The target was a Paenibacillus molybdopterin-binding oxidoreductase, possibly a single domain of it.

Target sequence: MSYNEGRETRIQIEHDEFGIESWTAEAMAELAGESFPIGERVPETVGNAFDWAIWYEEWLHLLAHTSHCKLSPPKQLKLYAADQFEAVIPWEQLQDAAVLFAEPDGSPLAKGGPIRLFVPNGSSKCLNVKSIVRIVVSTQEEGSDEATYGFKQQFSLEDMTIKKRSTT

Starting minibinder: QSELAKLPLEEFKKPFASEDFIAHYNALISMDPEQLAEFLSQFTPEQAEFIAELLEDYAERRERRRRRRQ

In silico complex, binder last:
Amino acid sequence: MSYNEGRETRIQIEHDEFGIESWTAEAMAELAGESFPIGERVPETVGNAFDWAIWYEEWLHLLAHTSHCKLSPPKQLKLYAADQFEAVIPWEQLQDAAVLFAEPDGSPLAKGGPIRLFVPNGSSKCLNVKSIVRIVVSTQEEGSDEATYGFKQQFSLEDMTIKKRSTT
Amino acid sequence: QSELAKLPLEEFKKPFASEDFIAHYNALISMDPEQLAEFLSQFTPEQAEFIAELLEDYAERRERRRRRRQ
Repeated sequence: MSYNEGRETRIQIEHDEFGIESWTAEAMAELAGESFPIGERVPETVGNAFDWAIWYEEWLHLLAHTSHCKLSPPKQLKLYAADQFEAVIPWEQLQDAAVLFAEPDGSPLAKGGPIRLFVPNGSSKCLNVKSIVRIVVSTQEEGSDEATYGFKQQFSLEDMTIKKRSTT
Repeated sequence: QSELAKLPLEEFKKPFASEDFIAHYNALISMDPEQLAEFLSQFTPEQAEFIAELLEDYAERRERRRRRRQ
């Protein structure tokens, strides 16, 4: 594929109290400022990442300056791949979440693009969600404090925190 | 004044609330103070103040994060 697919691929960013915007992975990473090798948070994984929490805080600052005074504290992050899949992650689990957006050389991800979100746990087998094209910040609580699934091809029960919960 | 200066402030702000903010930010931080002042002079005082506050706040947060990683 010779198209600029990775560079042109956009992620829909929605906040349930604001609306929908469209961002490239590169623009999201630049807003977050400093990218870093994802291996710093997820052992044995390669590529460049940005901090999810920093991106979200910078996005809120843009909104505060341009259109809104105040949004409610978020409760959950919902992740979709091409409208086929849903993962719901409680917001409190996202403090160290990292968004993989590029190969080490800066090129778009060869697999699992345009972005992948990881919730680090000290191992290479942490929760990760691939091929994200739509993100919804929800201020409504939905279900338990564990991540939940829908019927999708991009997630498995083993990719969510549910596996971690079953170990003692 | 530029054609942008004729926009109501609410409409003027829209490009800065989107992913285009990054392109705007990168262009503006490459200017020295004289260049920036000349650029801002094409806008109303209210518009210029908005741009200056947005950039200053963002730049301060980026610098603070950079220092903490060191």

All structures and changes in binding described here were computed predictions, not laboratory measurements.

## Round 1

With A17I, F21Y, I22G and R61I introduced, the binder's predicted affinity fell sharply. The variant could not be placed reliably on the target. Binder A17 had rested on target T66, F21 on target L31 and L62, and I22 on target E30 and L31, while R61 had paired with target E58. Losing both nonpolar bulk and a salt bridge may have been too costly.

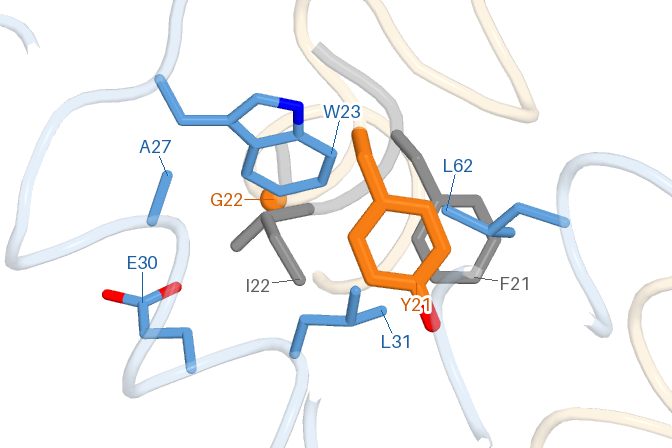
F21Y and I22G overlaid on the earlier pose near target L31 and L62, with old side chains gray, new ones orange and target residues blue. Each close-up shows one of several predicted models, with close polar atoms joined by dashes; a bond that most other predictions lack is treated as absent in the text.

## Round 2

Scoring S18Q and R62Y suggested much poorer binding. No dependable complex emerged. Binder S18 had only grazed target W23, and R62 target E30 and G33, so the old contacts did not explain the loss.

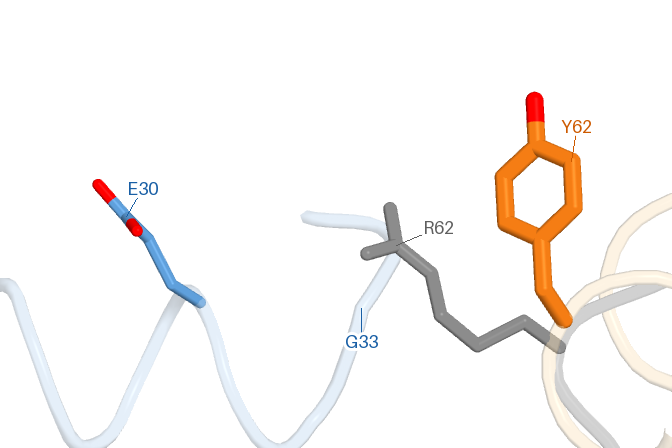
R62Y overlaid on the earlier pose beside target E30 and G33.

## Round 3

I22K and N26D were predicted to impair binding severely. The binder's position became uncertain. Its I22 had lain against target E30 and L31, and its N26 had hydrogen-bonded to that glutamate. Lysine may have suited the greasy contact poorly, and aspartate could have repelled target E30.

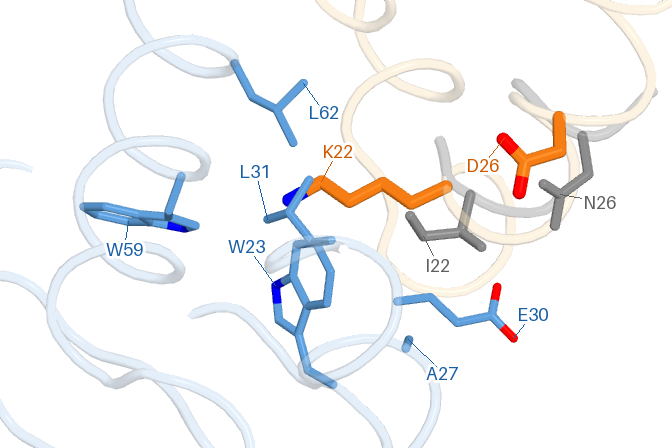
I22K and N26D overlaid on the earlier pose near target E30 and L31.

## Round 4

For K13T and Y58W, predicted binding deteriorated greatly from the starting design, still the best so far. No convincing arrangement was found. Binder K13 had touched target T66, and Y58 had hydrogen-bonded to the backbone of target E30 and L31. Tryptophan lacks that hydroxyl and needs more room, though either change could have been responsible.

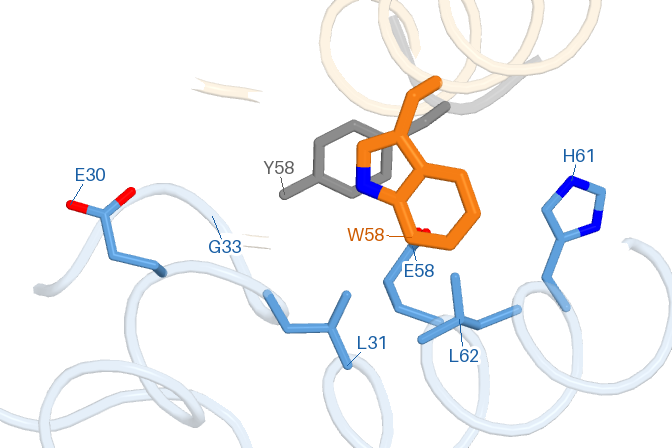
Y58W near target E30, L31 and E58.

## Round 5

The computed verdict on K13R and E19T was a large loss. The docking was unresolved. Binder E19, in a loop, had formed a salt bridge with target R10, hydrogen-bonded to target T24 and leaned on target W23 and A27. Short, neutral threonine probably could not reproduce this network, but its effect was not separated from that of K13R.

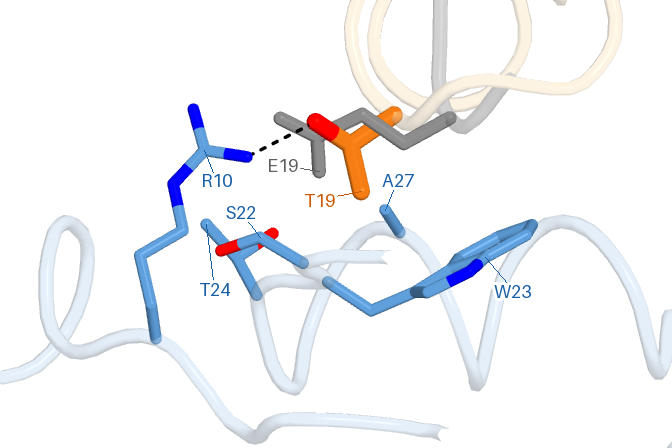
E19T near target R10, W23 and T24.

## Round 6

The modelled grip of the K13F, A17M, R62E, R69I variant was far looser than before. It had no trustworthy placement. Two bulky groups may have crowded target T66, which binder K13 and A17 had touched. R62E also put an acid near target E30, and R69I removed a salt bridge to target E34.

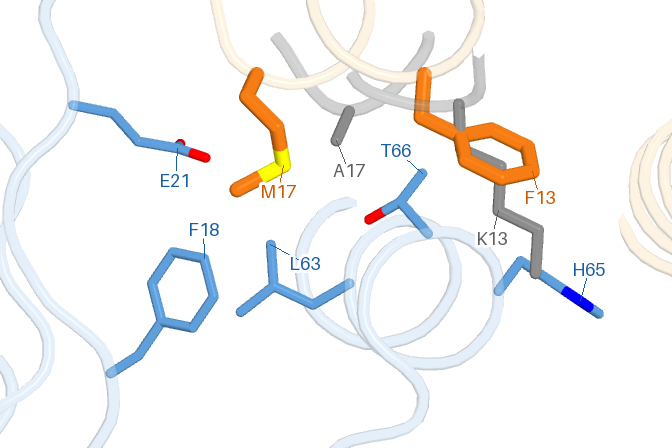
A17M and K13F near target L63, H65 and T66.

## Round 7

With E19P and A23L introduced, predicted affinity rose. Binder P19 gave up the glutamate's polar bonds and settled against target E21, S22 and W23. Binder L23 reached target E26, A27 and E30, where alanine had made no lasting contact.

The neighbors rearranged too. Binder D20 took over the salt bridge to target R10, I22 met target W23, and Y25 replaced F21 against target L62. Broader nonpolar packing plausibly explained the gain, and both changes were carried forward.

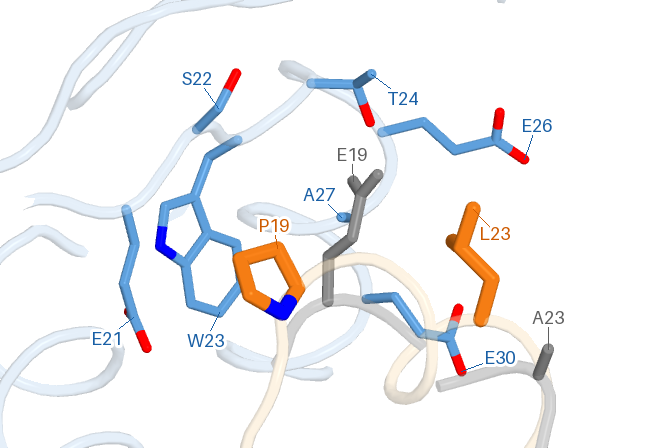
E19P and A23L near target W23, E26, A27 and E30.

## Round 8

Scoring D57N and Y58F suggested essentially unchanged binding. Binder position 57 lost a hydrogen bond to target H61, while position 58 only brushed target E30 and L31 with either ring. Neither the acid nor the hydroxyl seemed essential here. The changes were not kept.

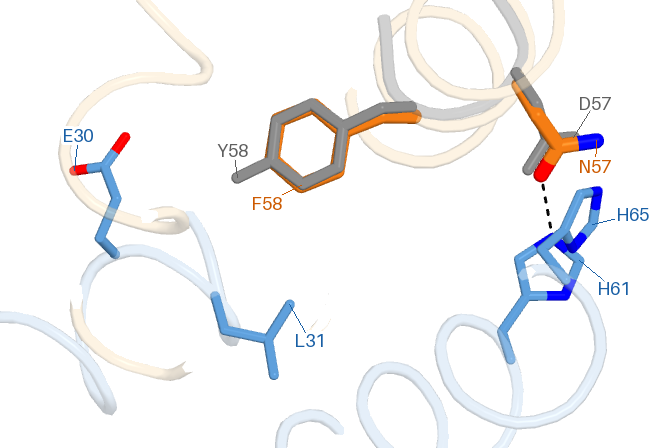
D57N and Y58F near target E30, L31, H61 and H65.

## Round 9

A17V, P19E, L23A and L54M probably made little difference to predicted binding. Reversing round 7 restored the salt bridge from binder E19 to target R10 and the contacts of binder F21. Binder V17 stayed on target L62 and T66, and M54 on target H65. These two may have offset the reversal, although the contacts did not show how. The round 7 design remained the best so far.

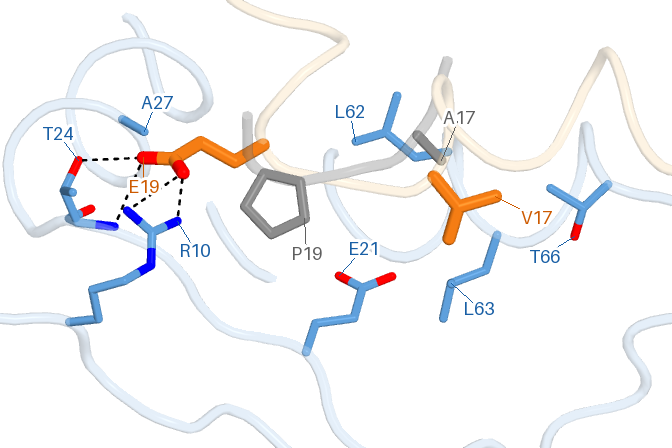
P19E and A17V near target R10, T24, L62 and T66.

## Round 10

For D57P and R65K, predicted binding deteriorated steeply from the best design so far. The complex was no longer well defined. Binder D57 had bonded to target H61, and R65 had bridged to target E57 and E58. Lysine preserved the charge, so the likelier cause was proline, which lacks a backbone NH and could have distorted the binder's last helix.

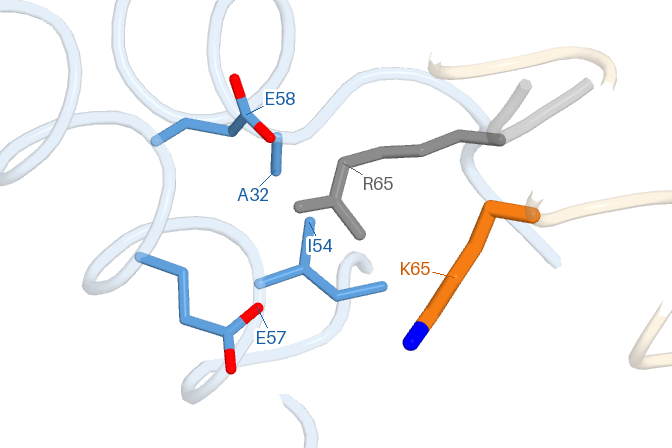
R65K overlaid on the earlier pose near target I54, E57 and E58.

## Round 11

The computed verdict on A17K, D20N, F50Y and R66E was a heavy loss. No reliable binding mode remained. Lysine put a long, charged chain where binder A17 had met target L62 and T66, and D20N removed the charge paired with target R10. Binder F50 had also touched target T66, and R66 had skimmed target E34. No single cause could be isolated.

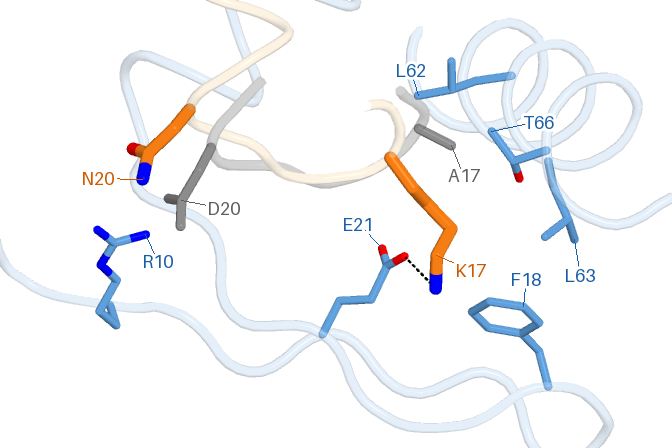
A17K and D20N near target R10, L62 and T66.

## Round 12

The modelled grip of the Y25N, F50V variant was much looser than before. Binder Y25 had covered target L62, and F50 had met target T66, but neither smaller replacement kept a steady contact. The rings apparently supplied the reach needed to touch this target helix.

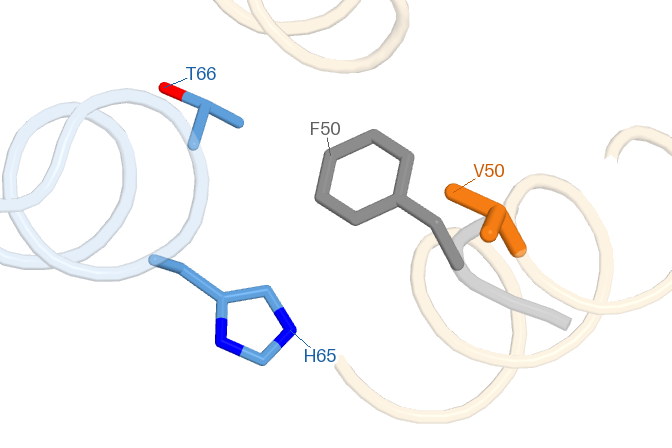
F50V near target H65 and T66.

## Round 13

With A17T and L54V introduced, predicted affinity rose. Binder T17 kept contact with target T66 but not L62, and V54 stayed on target H65. Binder E53 joined it there, while N26 gained packing and a backbone hydrogen bond with target E30. Binder P19 and D57 lost some contacts. The compact, branched side chains may have let the helices seat better, and both were retained.

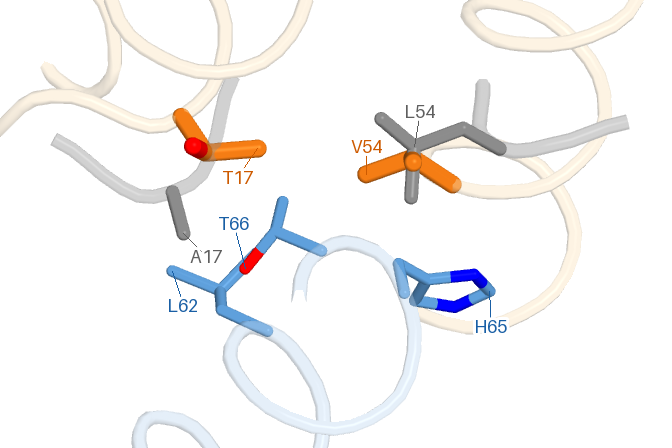
A17T and L54V near target L62, H65 and T66.

## Round 14

Scoring P15A, I22V, Y58R and R68E suggested better binding. Binder R58 bonded to the backbone of target E30 and L31, as tyrosine had in the preceding model, and added a salt bridge to target E58. Binder R64 also paired with target E57.

Binder V22 held target W23, E30 and L31 but released L62, which binder T17 regained. Binder positions 15 and 68 had no steady contacts before or after. Better charge pairing was a plausible explanation, though untested alone. All four changes were carried forward.

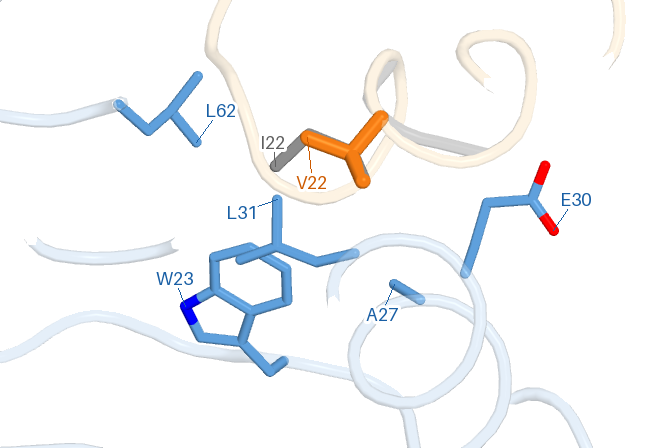
I22V near target W23, E30, L31 and L62.

## Round 15

D20Q and D57Q probably left predicted binding about where it was. Binder Q20 lost the salt bridge to target R10, and Q57 lost the aspartate's hydrogen bond to target H65. Both bonds appeared dispensable, which cast doubt on charge loss at position 20 as the cause in round 11. Neither change was adopted.

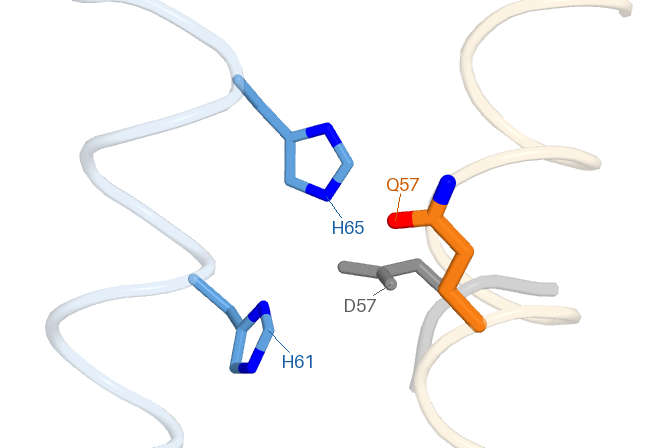
D57Q near target H61 and H65.

## Round 16

For A27I and R69E, predicted binding persisted roughly unchanged from the best design so far. Binder position 27 hardly touched target E30 with either side chain. Binder E69 lost the salt bridge to target E34, a link near the chain's end that was perhaps too exposed to matter. These changes were also set aside.

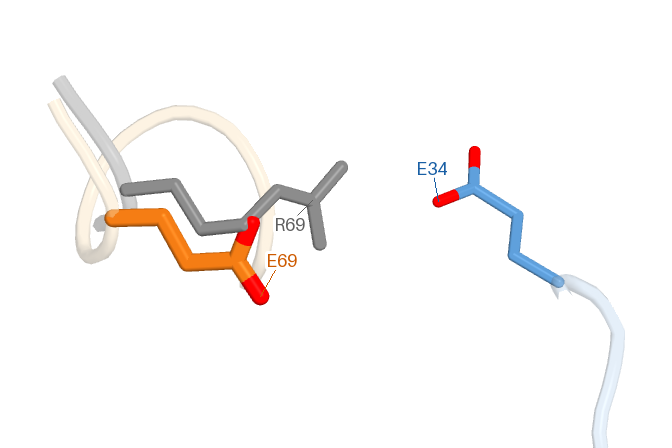
R69E near target E34.

## What the predictions favored

The best design overall came from round 14 and was predicted to bind far better than the start, with a confidently modelled interface. It carried P15A, A17T, E19P, I22V, A23L, L54V, Y58R and R68E.

Final minibinder: QSELAKLPLEEFKKAFTSPDFVLHYNALISMDPEQLAEFLSQFTPEQAEFIAEVLEDRAERRERRRRERQ

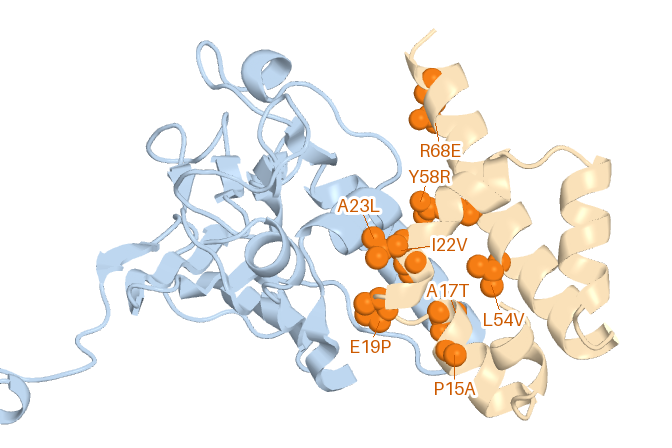
The final complex, with the target pale blue, the binder pale orange and side chains that differ from the start shown as orange spheres.

The predictions favored nonpolar packing along target W23, A27 and L31, supplied by binder P19, V22 and L23, with the neutral amide of N26 bonding to target E30. Against target L62, H65 and T66, they favored aromatic rings at binder positions 25 and 50 and compact side chains at 17 and 54. Acidic target E57 and E58 were matched by binder arginines at 58, 61, 64 and 65. The polar bonds from binder positions 20, 57 and 69 seemed optional.

Choices to avoid were shrinking both rings, glycine or lysine at binder position 22, an acid facing target E30, long side chains at 17, and proline within the last helix. Each appeared only alongside other changes, so these cautions were inferences from combined predictions.